Client: The site on the ribosome-associated heat shock protein Hsp15 mixes nonpolar strand residues with arginines and exposed loop backbone. How does a nanobody cover the greasy parts while satisfying the polar groups around them?

The target is: MKAKTASRAAKTPEPGSEVIRIDKLLWFLRFVRNRTMAKRLSVKGHVRLNGRRVERAHTSVRAGDILTIPQGREVHVVRISKLPDRRGPPAAANSCFERLEPGRLN

The starting nanobody is: QVQLVESGGGLVQPGGSLRLSCAASGFTSNEIFLTWVRQAPGKGPEWIATIFEDGFKLYADSTKGRFTISRDNAKNTLYLQMTSLKPEDTALYYCARLDKDRETREPSQYRGPGTQVTVSS

Backbone model:
Amino acid sequence: MKAKTASRAAKTPEPGSEVIRIDKLLWFLRFVRNRTMAKRLSVKGHVRLNGRRVERAHTSVRAGDILTIPQGREVHVVRISKLPDRRGPPAAANSCFERLEPGRLN
Amino acid sequence: QVQLVESGGGLVQPGGSLRLSCAASGFTSNEIFLTWVRQAPGKGPEWIATIFEDGFKLYADSTKGRFTISRDNAKNTLYLQMTSLKPEDTALYYCARLDKDRETREPSQYRGPGTQVTVSS
């Protein structure tokens, strides 16, 4: 019955069905210093999710999503590879996303 | 078959202006953004500007105020208006497109062959 365990896990949570609020994500992944700034950044409409404007702090993000995040004089394009469950140390946060640089896209 | 084709490059004197175009065709996937990148001989690629489908724009500091990115969605064409050109702007300019595959969620990128801009007296 080993196949039932893998099959059951795949049926209960669909691939990509797990989500996190964008304000939590921004805070957990250390793109902002605190939760208040995460919420403000999420509602300003400057963050893009898969190229689309984010206007609400509870906007759902899932693994595979691409975020465009302005920070100061830079813009960061990141692909979310896995969803964090807390604000951990920088190494744990960095393991949850890949940077995509527009000038280095192959 | 998807295609990006740049045009409008050429030889121009310092202080001059050029308008680059990038014609896109064949794309059916979800666009994330369109961007202009340049590459000078012996250097790595340098990001210039990015535009989103709704017209929002981002610029690199090195070209801010001198270059303007724009798009015409009806013509599937991306533009870069360049003014006050300097010798250090000499490079191969190409457009690139980032898409997201709906099924695999993997990014897909595309670029054109580029158009040469040479700023020289």
């Amino acid at each position: 019955m080993k196949a039932k365990t893998a099959s059951r896990a795949a049926k209960t949570p669909e691939p990509g069905s797990e989500v996190i609020r964008i304000d939590k994500l921004l805070w957990f992944l250390r793109f902002v210093r605190n939760r208040t700034m995460a919420k403000r950044l999420s509602v300003k409409g400057h963050v893009r999710l898969n190229g689309r404007r984010v206007e609400r702090a509870h906007t759902s993000v899932r693994a595979g999503d691409i975020l465009t995040i302005p920070q100061g004089r830079e813009v960061h394009v990141v692909r979310i590879s896995k969803l964090p469950d807390r604000r951990g140390p920088p190494a744990a946060a960095n393991s949850c996303f890949e940077r995509l640089e527009p000038g280095r896209l192959n | 078959q998807v295609q990006l084709v740049e045009s409008g490059g050429g030889l121009v004197q310092p202080g001059g202006s050029l308008r680059l175009s990038c014609a896109a065709s064949g794309f059916t996937s979800n666009e994330i953004f369109l961007t202009w990148v340049r590459q000078a001989p012996g250097k790595g690629p340098e990001w210039i500007a990015t535009i989103f489908e709704d017209g929002f724009k981002l610029y690199a500091d090195s070209t801010k105020g001198r270059f303007t990115i724009s798009r015409d969605n009806a013509k599937n064409t991306l533009y870069l208006q360049m003014t006050s050109l300097k010798p250090e702007d000499t490079a191969l300019y190409y457009c690139a497109r980032l898409d997201k595959d709906r099924e695999t969620r993997e990014p897909s990128q595309y670029r054109g062959p580029g158009t040469q801009v040479t700023v020289s007296s």

Consultant: All the structures and binding effects here are predicted by computer, and none is measured. Numbering runs sequentially along each chain, without an antibody scheme. At the start, all three CDR loops of the binder touch the target, as do its framework residues Val37 and Trp47. Each mutant is built on the running best and compared with it.

Client: What do the binder replacements Leu58Ile and Leu98Ile do?

Consultant: The predicted effect is negative. Leu58 in CDR2 rests on target Val75, and Leu98 in CDR3 on target Ile66, but the mutant has no reliable placement. Branching nearer the backbone may fit poorly at either position.

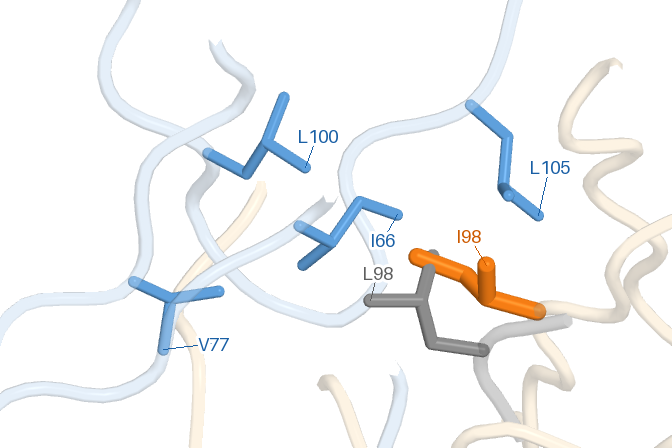
Leu98Ile is shown with the old side chain gray, the new one orange, and target Ile66, Val77, Leu100 and Leu105 blue. Only one of the repeated predictions is pictured each time, with dashes for its possible hydrogen bonds; a bond that most other predictions lack is treated as absent in the text.

Client: What about Ile32Thr, Phe56Asp, Lys100Tyr and Gln109Trp?

Consultant: The predicted effect is about neutral, so the start remains the running best. Asp56 forms salt bridges with target Arg48 and Arg53, and Trp109 adds packing on target Pro102. However, Tyr100 gives up the lysine's salt bridge to target Asp65, and Thr32 leaves target Asn50 and Ile66 for Gly51. Gains and losses may cancel.

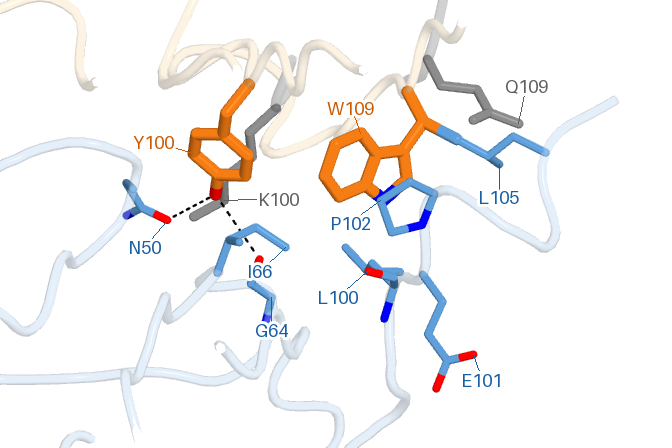
Lys100Tyr and Gln109Trp appear with target Asn50, Gly64, Ile66, Pro102 and Leu105.

Client: And Ile32Phe, Phe56Gly, Lys100Ala and Arg105Ser?

Consultant: The calculation strongly disfavors them and finds no dependable complex. Binder Lys100 and Arg105 both pair with target Asp65, while binder Phe56 lies against target Arg48. Stripping these side chains plausibly hurts, though their shares cannot be separated.

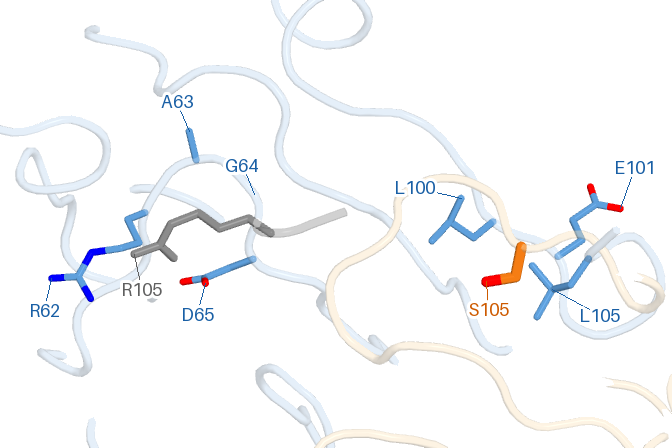
Arg105Ser is laid onto the earlier pose near target Arg62 and Asp65.

Client: How do Ser29Leu and Arg102Ser fare?

Consultant: This mutant is a far poorer predicted binder, and its position on the target is uncertain. Neither original residue touches the target steadily, so the contacts do not explain the loss.

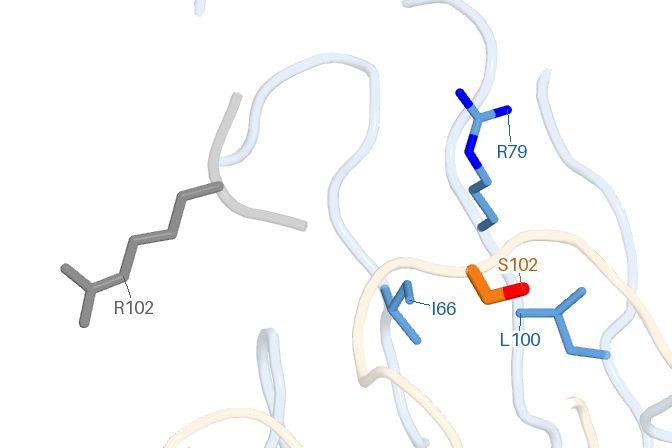
Arg102Ser is overlaid on the earlier pose with target Ile66, Arg79 and Leu100.

Client: Suppose we combine Ile32His, Leu98Asn, Lys100Thr and Gln109Phe?

Consultant: The predicted effect is strongly negative, with no trustworthy docking. Binder Ile32 and Leu98 both lean on target Ile66, and polar substitutes may cover that hydrocarbon poorly. Threonine also lacks the charge that pairs with target Asp65.

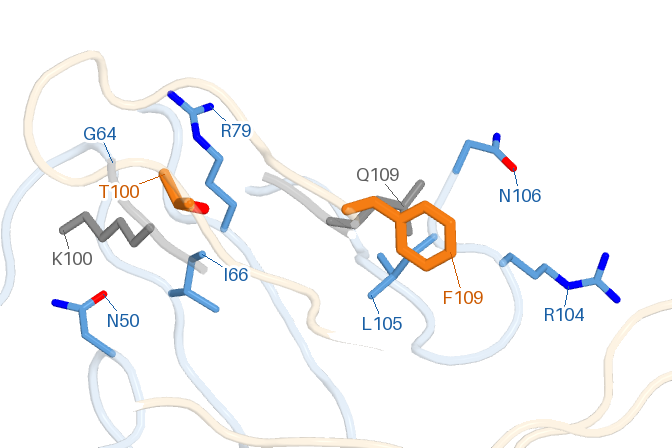
Lys100Thr and Gln109Phe are laid onto the earlier pose with target Asn50, Ile66 and Leu105.

Client: What happens with Lys100Tyr and Arg105Tyr?

Consultant: The pair is heavily disfavored by the calculation, and no clear arrangement emerges. Both positive partners of target Asp65 disappear. Tyr100 is tolerated in the earlier mutant that keeps binder Arg105, so leaving the aspartate without either partner may be the trouble.

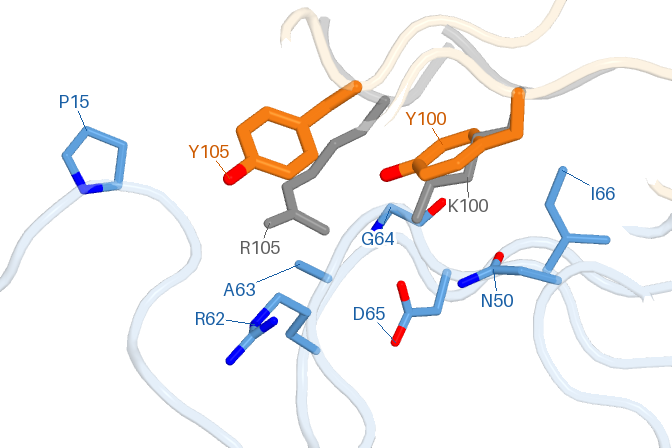
Arg105Tyr and Lys100Tyr are overlaid on the earlier pose beside target Asn50, Arg62, Asp65 and Ile66.

Client: And Phe33Tyr with Glu53Leu?

Consultant: That is a better predicted binder, and it becomes the running best. Tyr33 in CDR1 keeps the ring's contact with target Val77 but loses Pro102, while binder position 53 has no steady contact before or after. The contacts leave the gain unexplained, and neither replacement can take sole credit.

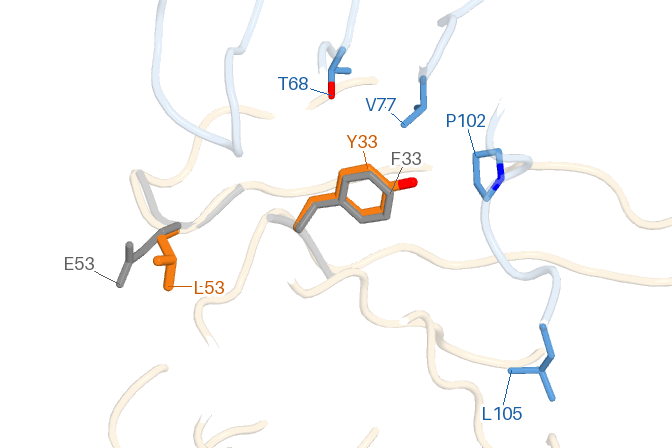
Phe33Tyr and Glu53Leu are drawn with target Thr68, Val77, Pro102 and Leu105.

Client: What does Gln109Asp do alone?

Consultant: Its predicted effect is sharply negative. In the running best, Gln109 in CDR3 hydrogen-bonds to the backbone of target Glu101, Gly103 and Arg104, whereas the mutant cannot be placed reliably. Aspartate is shorter and cannot donate a hydrogen bond to a carbonyl, which may explain the loss.

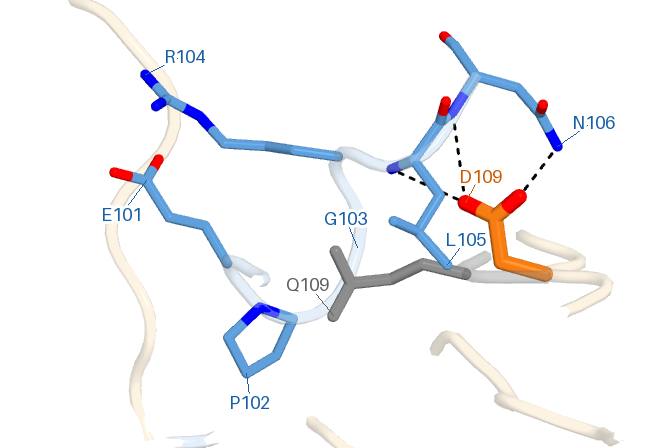
Gln109Asp is shown beside the target stretch from Glu101 to Asn106.

Client: How about Asp54Leu and Pro107Asp?

Consultant: They give a much poorer predicted binder with no settled orientation. Leucine cannot keep the salt bridge from Asp54 to target Arg48. Aspartate puts a charge where the rigid Pro107 ring meets target Ile66, Arg79 and Leu100. Either change could be responsible.

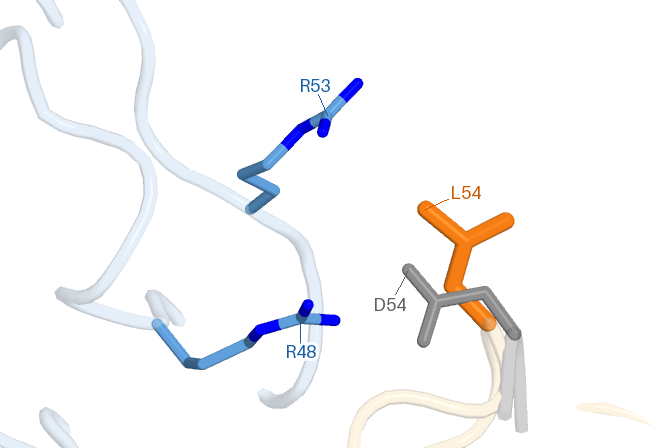
Asp54Leu is laid onto the earlier pose near target Arg48 and Arg53.

Client: What comes of Leu98Ala with Lys100Tyr?

Consultant: The calculation strongly disfavors it, leaving the complex uncertain. Leu98 only grazes the target, but Lys100 hydrogen-bonds to target Asn50 and the Gly64 backbone and pairs with Asp65. Losing that charge may matter, or alanine may support CDR3 less well.

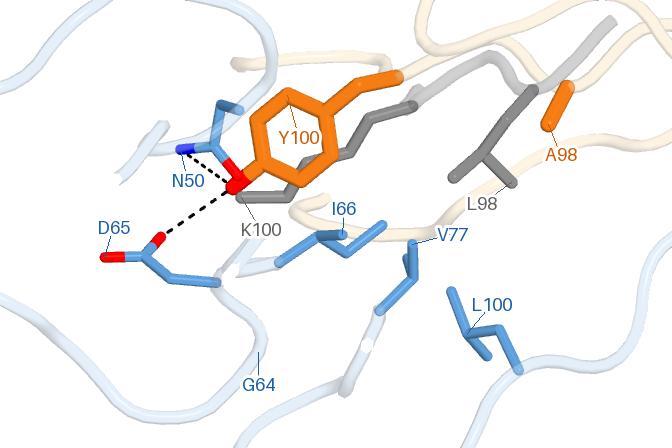
Lys100Tyr and Leu98Ala appear with target Asn50, Asp65, Ile66 and Val77.

Client: And Tyr33Thr, Phe56Leu, Gln109Tyr and Tyr110Phe?

Consultant: The predicted effect is very negative, with no credible binding geometry. The binder loses the ring on target Val77, the ring on target His46 and Arg48, and the amide that holds the backbone around target Gly103. Any of these could contribute; binder Tyr110 has no steady contact to lose.

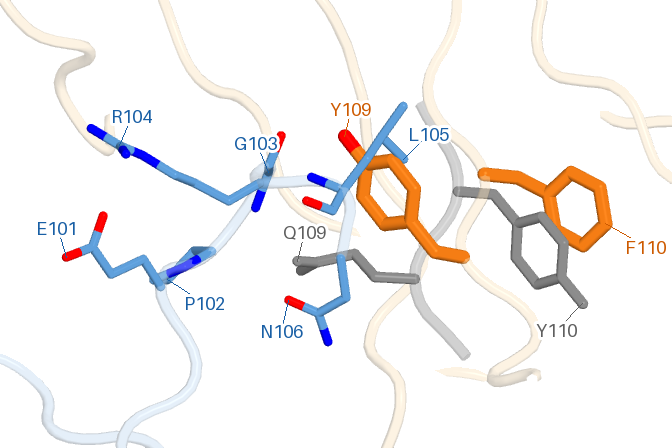
Gln109Tyr and Tyr110Phe are overlaid on the earlier pose beside target Glu101 through Asn106.

Client: What about Ile32Met by itself?

Consultant: It makes a far poorer predicted binder whose placement is unresolved. Ile32 in CDR1 sits against target Asn50 and Ile66. Methionine is also nonpolar, but longer and more flexible, so a compact branched shape may matter here. That would fit the tolerance of threonine in an earlier combination.

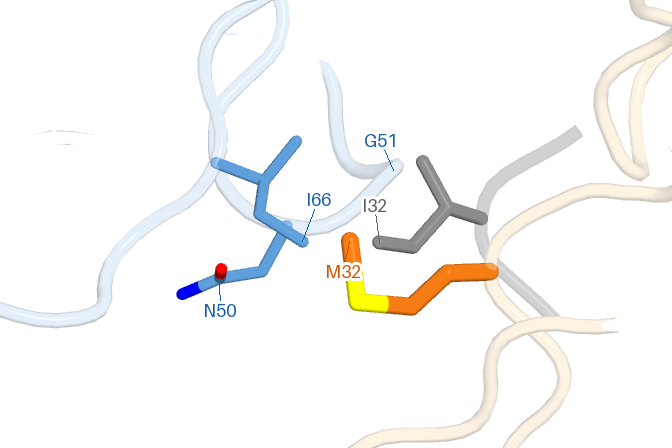
Ile32Met is drawn with target Asn50, Gly51 and Ile66.

Client: How do Gly55Asp, Leu58Gln, Glu106Lys and Gln109Asp fare together?

Consultant: They are disfavored by the calculation. The binder shifts, with Gln58 still on target Val75 and Asp55 making no steady contact. Lys106 loses the glutamate's salt bridge to target Arg79, and Asp109 loses the glutamine's backbone hydrogen bonds. Gln109Asp is a likely contributor, although it does more damage alone.

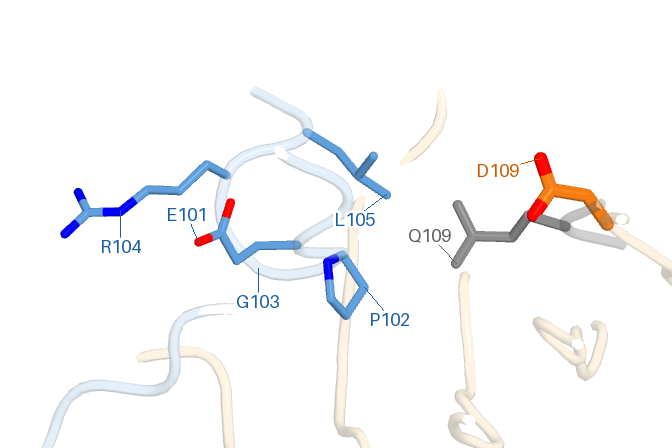
Gln109Asp appears with target Glu101, Pro102, Gly103, Arg104 and Leu105.

Client: What does Lys100Phe do?

Consultant: The predicted effect is positive, and this mutant becomes the running best. Phe100 still lies against target Asn50 and Ile66, while giving up the lysine's hydrogen bonds and salt bridge. A flat nonpolar ring may cover this patch better, with binder Arg105 still available to target Asp65.

The binder also shifts. Its Asn30 and Tyr33 gain hydrogen bonds to the backbone of target Asn50 and Leu100, respectively, and Tyr33 reaches target Pro102. Binder Trp47 leaves target Val75, and binder Phe52 leaves target Arg48 and Gly51. Some of the benefit may come from this reseating.

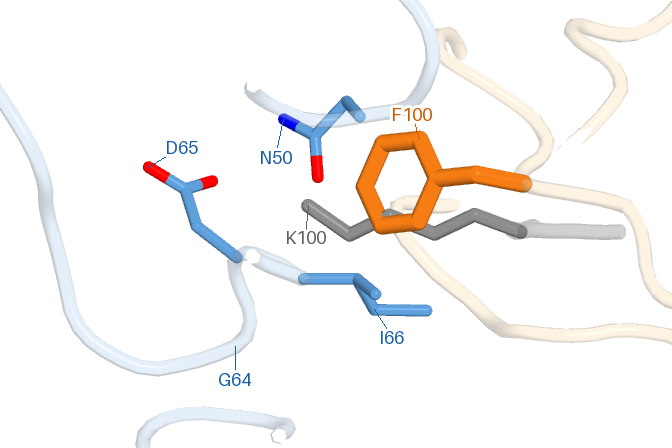
Lys100Phe is shown with target Asn50, Gly64, Asp65 and Ile66.

Client: And Leu34Met, Asp54Gln, Lys57Thr and Arg102Glu?

Consultant: The calculation favors them, and all four pass into the running best. Asp54 by now only brushes target His46 and Arg48, whereas the longer Gln54 rests on both and hydrogen-bonds to the His46 backbone. Glu102 turns a like-charge encounter with target Arg52 into a salt bridge. Both are plausible gains, but neither is isolated from Met34 and Thr57, which make no steady target contact.

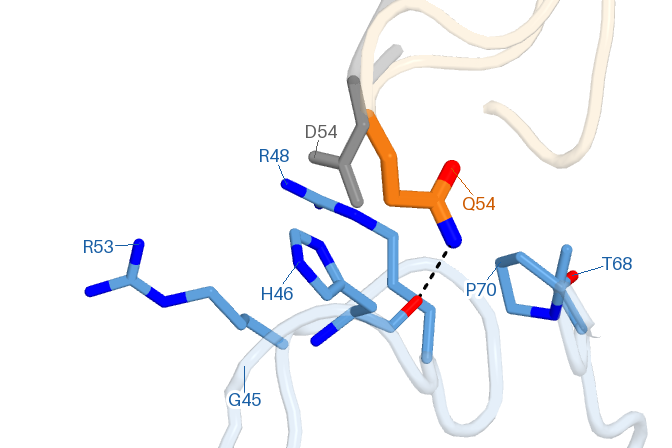
Asp54Gln is drawn with target Gly45, His46, Arg48 and Arg53.

Client: What happens with Glu106Gly?

Consultant: Predicted binding is essentially unchanged, so the running best keeps Glu106. Glycine loses the salt bridge and hardly reaches target Arg79. Elsewhere, binder Tyr33 gains contact with target Glu101, and binder Arg105 stops packing on target Arg62. The bridge seems to add little, perhaps because water competes for both charges.

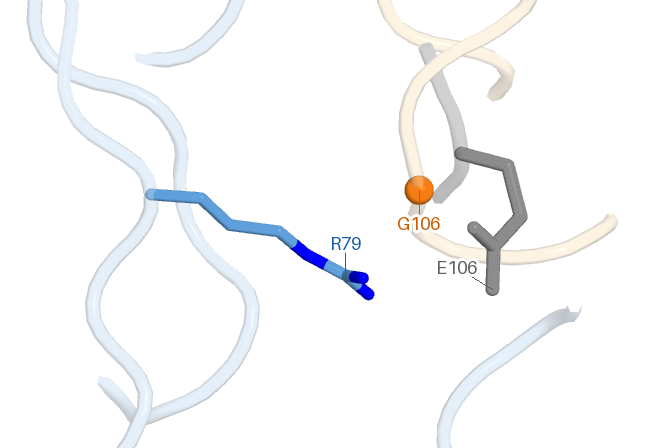
Glu106Gly appears beside target Arg79.

Client: How about Phe100Leu?

Consultant: That is a far poorer predicted binder. Leucine touches target Asn50 and Ile66 just as the ring does, but, among other adjustments, binder Asn30 loses its hydrogen bond to the target backbone and binder Trp47 leaves target Gly103. The broader ring may seat the binder in a way that leucine cannot.

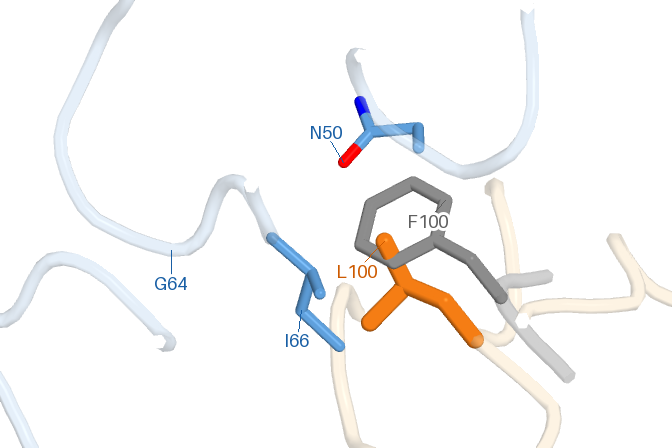
Phe100Leu is shown with target Asn50, Gly64 and Ile66.

Client: Which design is best overall?

Consultant: It carries Phe33Tyr, Leu34Met, Glu53Leu, Asp54Gln, Lys57Thr, Lys100Phe and Arg102Glu. It is a far better predicted binder than the start, with a confidently modelled interface.

Its sequence is: QVQLVESGGGLVQPGGSLRLSCAASGFTSNEIYMTWVRQAPGKGPEWIATIFLQGFTLYADSTKGRFTISRDNAKNTLYLQMTSLKPEDTALYYCARLDFDEETREPSQYRGPGTQVTVSS

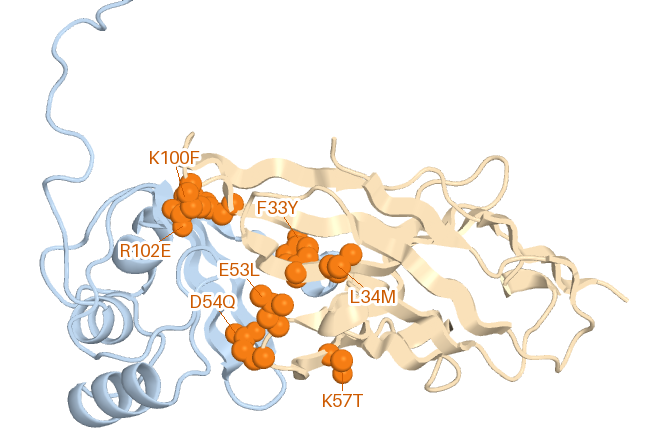
The whole final complex shows the target pale blue, the binder pale orange, and side chains that differ from the start as orange spheres.

Client: So what does this target want from a binder?

Consultant: The predictions favor nonpolar cover of a particular shape. Single replacements give the clearest evidence: branched Ile32 and aromatic Phe100 suit target Asn50 and Ile66, and the amide of Gln109 does much better than aspartate, although its backbone contacts are not evident in the final complex. Binder Tyr33, Trp47, Phe52, Phe56 and Leu58 spread rings and hydrocarbon over the patch formed by target Val75, Val77 and Pro102.

Around that patch, the favored design offers polar partners: Gln54 for the backbone of target His46, acidic Glu102 for target Arg52, and basic Arg105 for target Asp65. These preferences rest on combined replacements and are less certain, while the bridge from Glu106 to target Arg79 appears dispensable.

The predictions argue against methionine at binder position 32, leucine at 100 and aspartate at 109, and more tentatively against leaving target Asp65 without a positive partner.